# Substitutions in a helical minibinder against SsrA-binding protein

The starting design was an 84-residue minibinder that laid two helices across strands and loops of SsrA-binding protein from Syntrophobacter fumaroxidans. All structures and changes in binding described here were computed, not measured.

Target sequence: MTKNKPSTAEKTRLICQNKKAYHDYDILEKFEAGIVLLGTEVKSLREGRANLKDSYARVRKGEVFLQGLHISPYTHASYNNHEPERVRKLLLHAHEIKRLTGKTQERGLALIPLKLYFSKGKVKVELALAQGKKLYDKRESIKRKEENRELDRLRKRRRQE

Starting design: GEDDEDDEDDEEFERLLREIIRWLRIALRQAREQIREARRRLRAGGLGREERERALEDLETGEAYDELYEKDLRRIERELRRMQ

On the binder's first helix, F13, L16 and I20 gathered around target F65, while W23, L24 and I26 covered a patch including target V36 and L38. At one end of this stretch, binder D9 and D10 met target R60 and K61; at the other, binder Q30 hydrogen-bonded to the backbone of target G39. The second helix set Y65, L68 and Y69 against target K122, L91 and V36, respectively. Binder D72 and R75 formed salt bridges with target K89 and E63, although each also lay near a like charge.

## Trial 1: A27→M/R75→E

The predicted grip of the A27→M/R75→E variant on the target loosened. Binder A27 had only grazed target L37 and L38, and binder R75 had paired with target E63. The variant could not be placed reliably. Methionine may have crowded the loop, or glutamate may have repelled E63, but the effects were not separated. Neither substitution was kept.

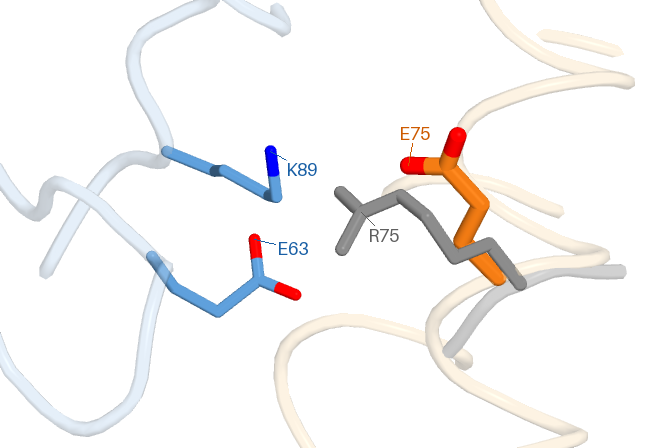
Binder R75→E near target E63 and K89, overlaid on the earlier pose, with the old side chain gray, the new one orange and target residues blue. Each close-up shows one of several predicted models, with close polar atoms joined by dashes; a bond that most other predictions lack is treated as absent in the text.

## Trial 2: I26→M

With I26→M, predicted binding stayed about level with the running best. Both side chains rested against target L38 from the first helix, suggesting that either a branched or a flexible hydrophobic residue could serve here. I26 was retained.

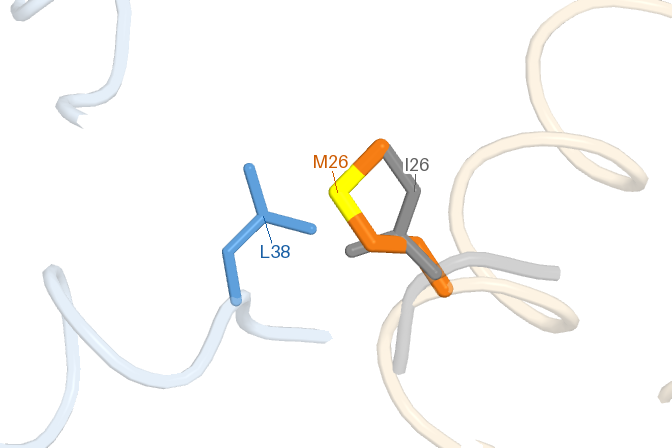
Binder I26→M beside target L38.

## Trial 3: L16→R/Q30→T

The binder with L16→R/Q30→T was a weaker predicted hit than the running best. Binder L16 had lain against target F65 and V87, and binder Q30 had reached the backbone of target G39. No dependable pose emerged. A charge on a hydrophobic patch and a shortened hydrogen-bonding side chain were both plausible costs, and the pair was dropped.

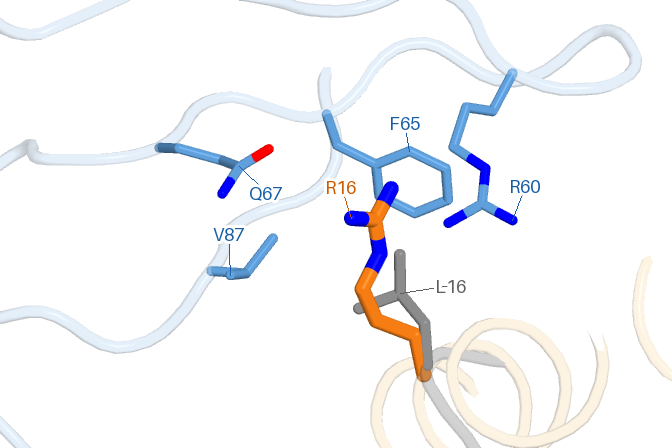
Binder L16→R, overlaid on the earlier pose, with target R60, F65, Q67 and V87.

## Trial 4: Q30→T

Q30→T alone made predicted binding weaker, so this substitution was harmful even without L16→R. The variant's placement was uncertain, but threonine was probably too short to reproduce glutamine's hydrogen bond to target G39, and it is also less favorable in a helix. Q30 stayed.

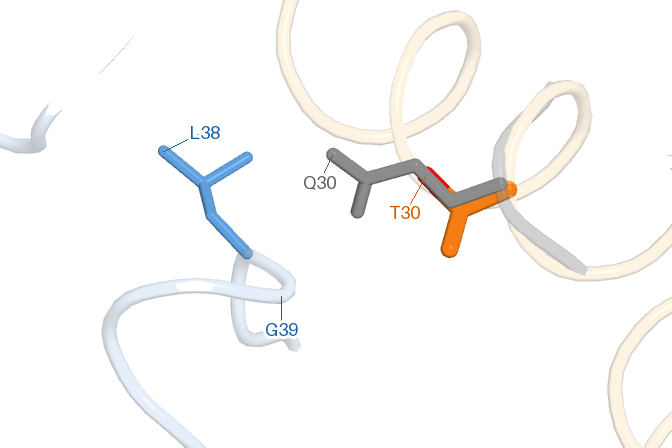
Binder Q30→T, overlaid on the earlier pose, near target L38 and G39.

## Trial 5: L16→R/Y65→E

Computed affinity after L16→R/Y65→E was reduced. The pair replaced the binder leucine lying on target F65 and V87 and the second-helix tyrosine lying on target K122. The new contacts could not be established. Trading packing surfaces for charges may have hurt on either helix, and the starting design remained the running best.

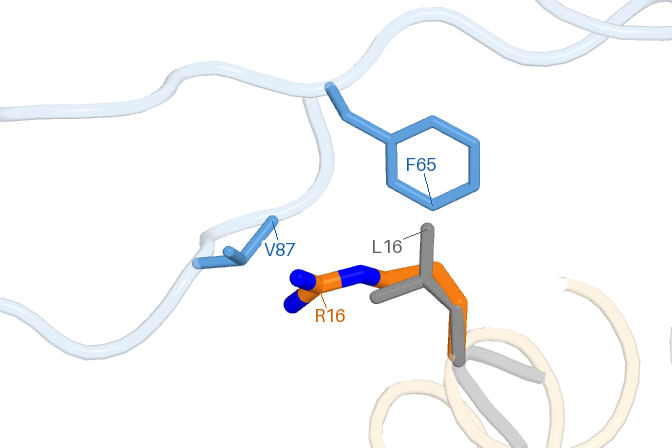
Binder L16→R, overlaid on the earlier pose, beside target F65 and V87.

## Trial 6: D9→E

Incorporating D9→E did not appreciably alter predicted affinity. This residue, early in the binder's first helix, made a backbone hydrogen bond to target R60 before and after. With the charge also conserved, the extra length apparently offered little, and D9 was kept.

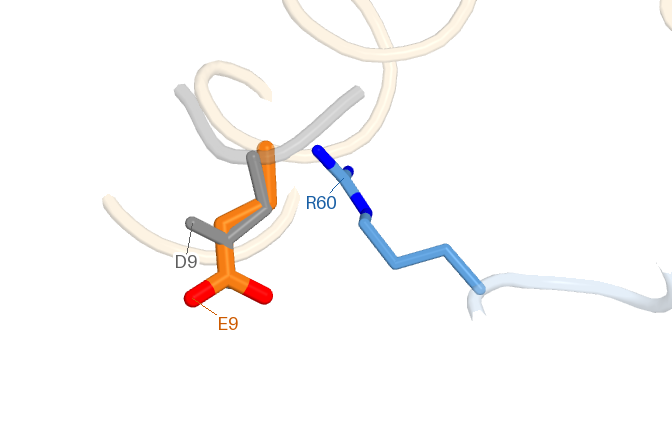
Binder D9→E next to target R60.

## Trial 7: W23→I

The modelled grip of the W23→I variant tightened greatly. In the middle of the first helix, tryptophan had contacted target L38, R86 and V87. Isoleucine kept L38 and R86 but gave up V87, so the gain was not explained by new partners. The bulky indole may have prevented the helices from settling against the target, whereas a compact hydrophobic side chain fitted more easily. This variant became the running best.

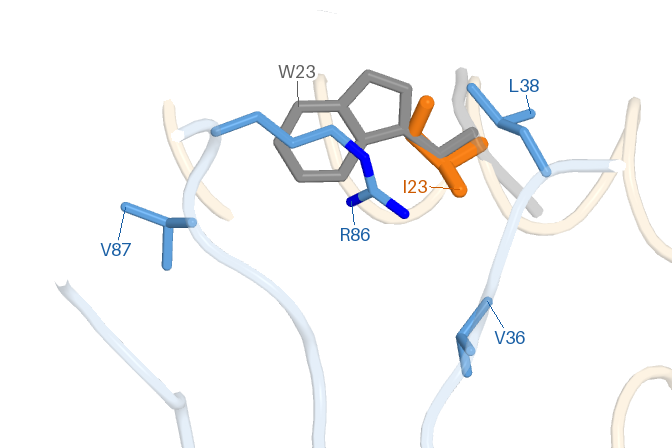
Binder W23→I among target V36, L38, R86 and V87.

## Trial 8: D10→E

With D10→E, computed binding was essentially unchanged from the new running best. Either acid formed a salt bridge with target K61, suggesting that charge mattered more than reach. Neighboring binder D9 lost a salt bridge with target R60 at no evident net cost. The substitution was not carried forward.

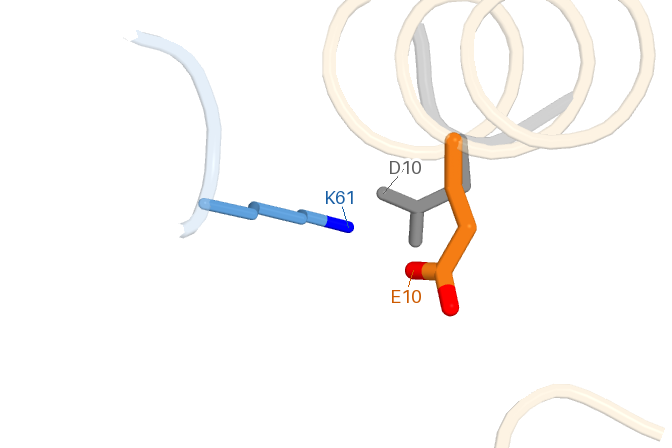
Binder D10→E beside target K61.

## Trial 9: L16→M/L24→D

The binder with L16→M/L24→D was a far weaker predicted hit than the running best. Methionine preserved the contact between binder position 16 and target F65. At binder position 24, aspartate exchanged leucine's packing against target V36 for a salt bridge with target K89, and the bridge from binder D9 to target R60 disappeared. Burying a carboxylate can cost more in lost hydration than an ion pair repays, which made L24→D the likelier cause, though it was not tested alone. Both substitutions were discarded.

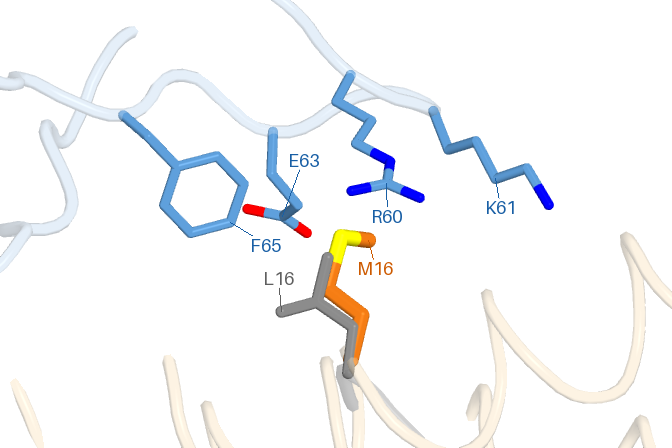
Binder L16→M with target R60, K61, E63 and F65, the old binder overlaid on the new pose.

## Trial 10: E12→W/Y65→E

E12→W/Y65→E made predicted binding much weaker. Binder E12 had only brushed target R60, and tryptophan instead leaned on target R58. Binder Y65 had lain along target K122 and hydrogen-bonded to the backbone of target V123, whereas glutamate held no lasting contact. Binder A64 also left K122, while binder D10 gained a salt bridge with R60 and binder D72 gained packing against target K89. Loss of the tyrosine anchor seemed the best explanation, consistent with trial 5, but neither trial isolated it. The pair was dropped.

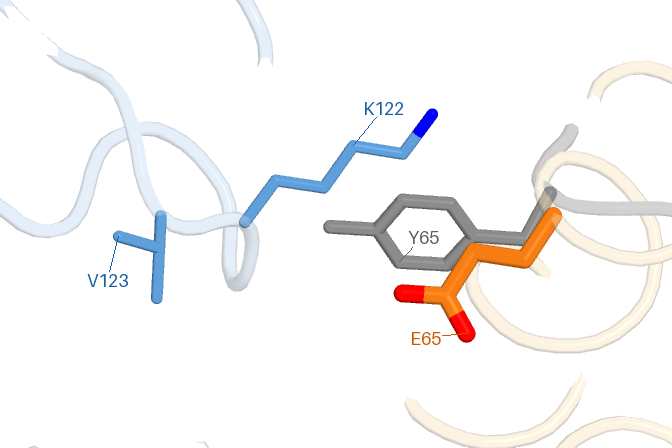
Binder Y65→E near target K122 and V123.

## Trial 11: E12→I

Predicted affinity after E12→I was about the same. Like glutamate, isoleucine made only glancing contact with target R60, so this first-helix position appeared too peripheral to reward a hydrophobic residue. E12 stayed.

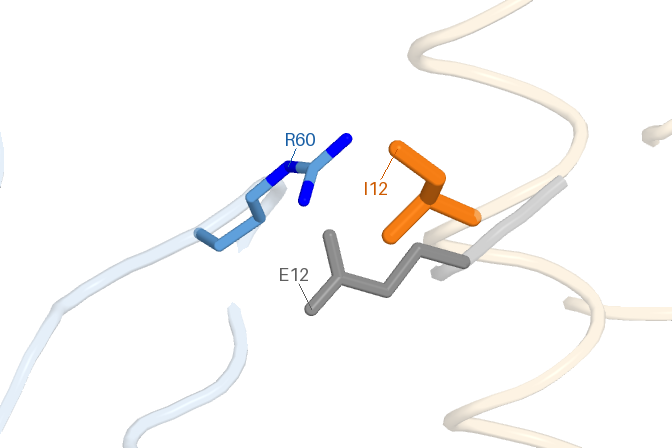
Binder E12→I near target R60.

## Trial 12: E79→K

Incorporating E79→K boosted predicted affinity. Near the end of the second helix, glutamate had found no stable partner. Lysine lay against target E63, formed a salt bridge with it and hydrogen-bonded to the backbone of target K61. Offering a positive charge to this acidic spot probably outweighed the loss of contact between binder A64 and target K122. E79→K joined W23→I in the running best.

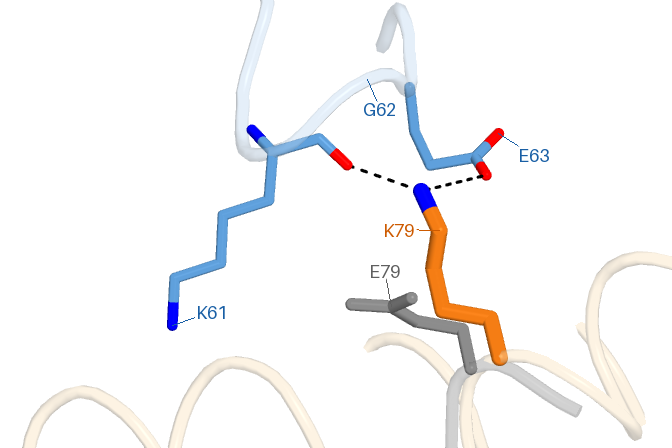
Binder E79→K with target K61, G62 and E63.

## Trial 13: Y69→F

The predicted grip of the Y69→F variant neither tightened nor loosened appreciably. The ring stayed on target V36, but removing the hydroxyl ended a hydrogen bond to the backbone of target L37. Elsewhere, binder D9, E12 and D58 gained salt bridges with target K61, R60 and R46, respectively, and binder L16 left target V87. The hydrogen bond was apparently dispensable or compensated. The running best was unchanged.

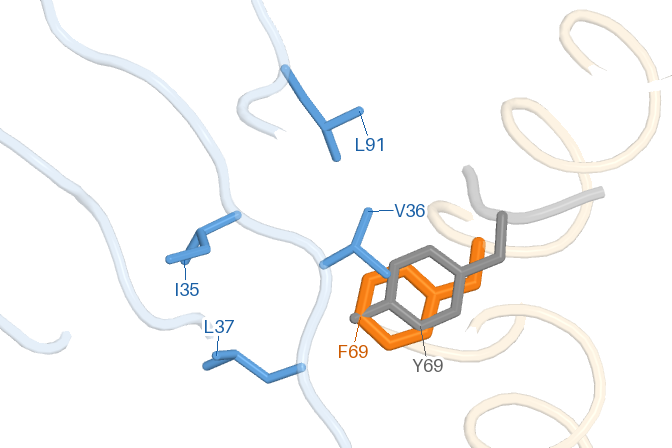
Binder Y69→F among target I35, V36, L37 and L91.

## Trial 14: I76→Y

With I76→Y, computed binding deteriorated sharply relative to the running best. Tyrosine retained isoleucine's contacts with target E63 and K89 and added a hydrogen bond to K89, but binder D72 lost its salt bridge to that lysine. New contacts from binder F13, T61 and A64 did not make up the difference. The large ring may have disrupted the charged cluster under the second helix. I76 was retained.

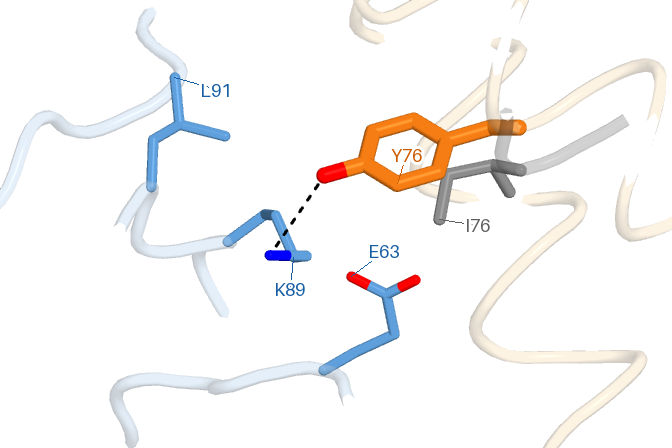
Binder I76→Y with target E63, K89 and L91.

## Trial 15: A27→V

A27→V made predicted binding weaker. Alanine had skimmed target L37 and L38, while valine pressed against L38, so the contacts alone did not explain the loss. The first helix may have had little room at this loop, which would also fit the methionine-containing variant of trial 1. A27 stayed.

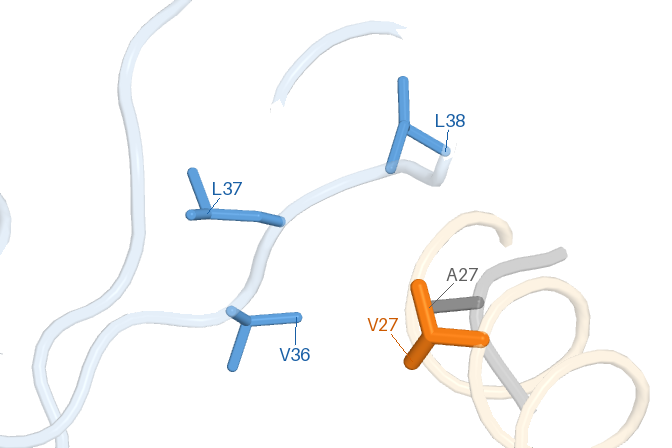
Binder A27→V beside target V36, L37 and L38.

## Trial 16: Y69→F/D72→E

Modelled affinity after Y69→F/D72→E improved. Binder F69 again kept target V36 and lost the bond to target L37. Binder E72, like aspartate, bridged to target K89, touched target L91 and sat near the like-charged target E63. Binder D9 and E12 gained salt bridges with target K61 and R60, and binder F13 reached E63, while binder I76 withdrew from E63 and K89.

Because Y69→F alone had been neutral on the same background, the gain pointed to D72→E, possibly in cooperation with F69. The longer acid may have met K89 with better geometry. Both substitutions were carried forward.

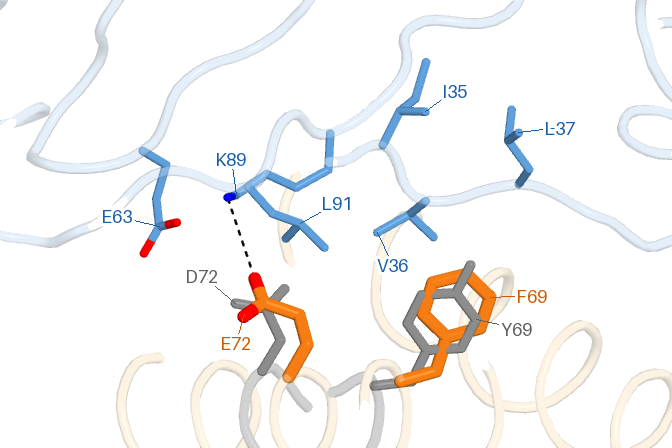
Binder Y69→F/D72→E with target I35, V36, L37, E63, K89 and L91.

## Trial 17: Q30→K

Incorporating Q30→K greatly reduced predicted affinity. The hydrogen bond to target G39 vanished, and lysine made only a faint contact with target N80. Binder E57 also lost its salt bridge with target R46. Together with Q30→T, this suggested that the site needed glutamine's reach and neutral amide. The substitution was rejected.

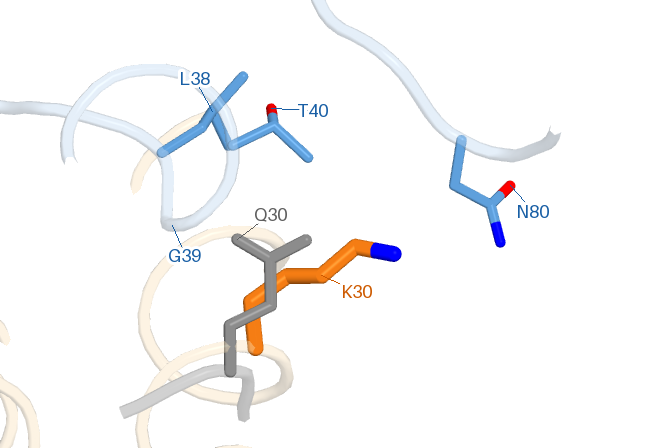
Binder Q30→K near target L38, G39, T40 and N80.

## The overall best design

The best design carried W23→I/Y69→F/D72→E/E79→K. It was predicted to bind far better than the start, with a confidently modelled interface.

Final design: GEDDEDDEDDEEFERLLREIIRILRIALRQAREQIREARRRLRAGGLGREERERALEDLETGEAYDELFEKELRRIERKLRRMQ

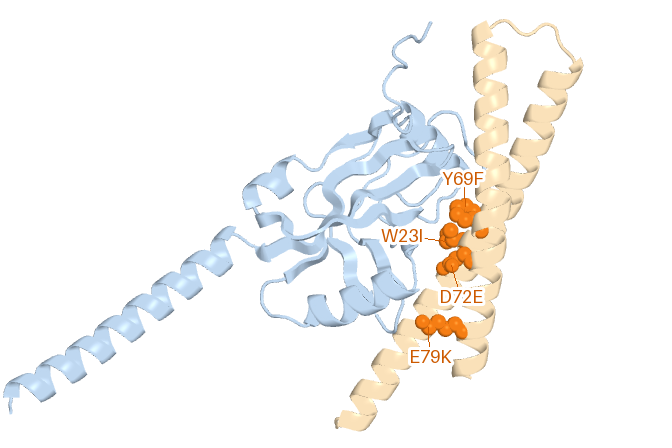
The final complex, with the target pale blue, the binder pale orange and side chains that differ from the start as orange spheres.

## What this target wants from a binder

The predictions favored a hydrophobic face on the first helix, with binder F13, L16 and I20 around target F65, and binder I23, L24, I26 and A27 over target V36 and L38. Modest size mattered: isoleucine was much preferred to tryptophan at binder position 23, and alanine to valine at 27. Binder Q30, bonded to the backbone of target G39, tolerated neither replacement tried.

On the second helix, the predictions favored aromatic residues at binder positions 65 and 69, against target K122 and V36. They also favored long, complementary charges, with binder E72 facing target K89 and binder R75 and K79 facing target E63. Near target R60 and K61, either acid served at binder positions 9 and 10.

The clearest things to avoid in the binder were extra bulk at positions 23, 27 and 76 and the loss of Q30. Arginine at 16 and acids at 24, 65 or 75 also accompanied weaker predicted binding, though only in paired substitutions. A new hydrogen bond or salt bridge was not enough when established packing or charge pairing was lost with it.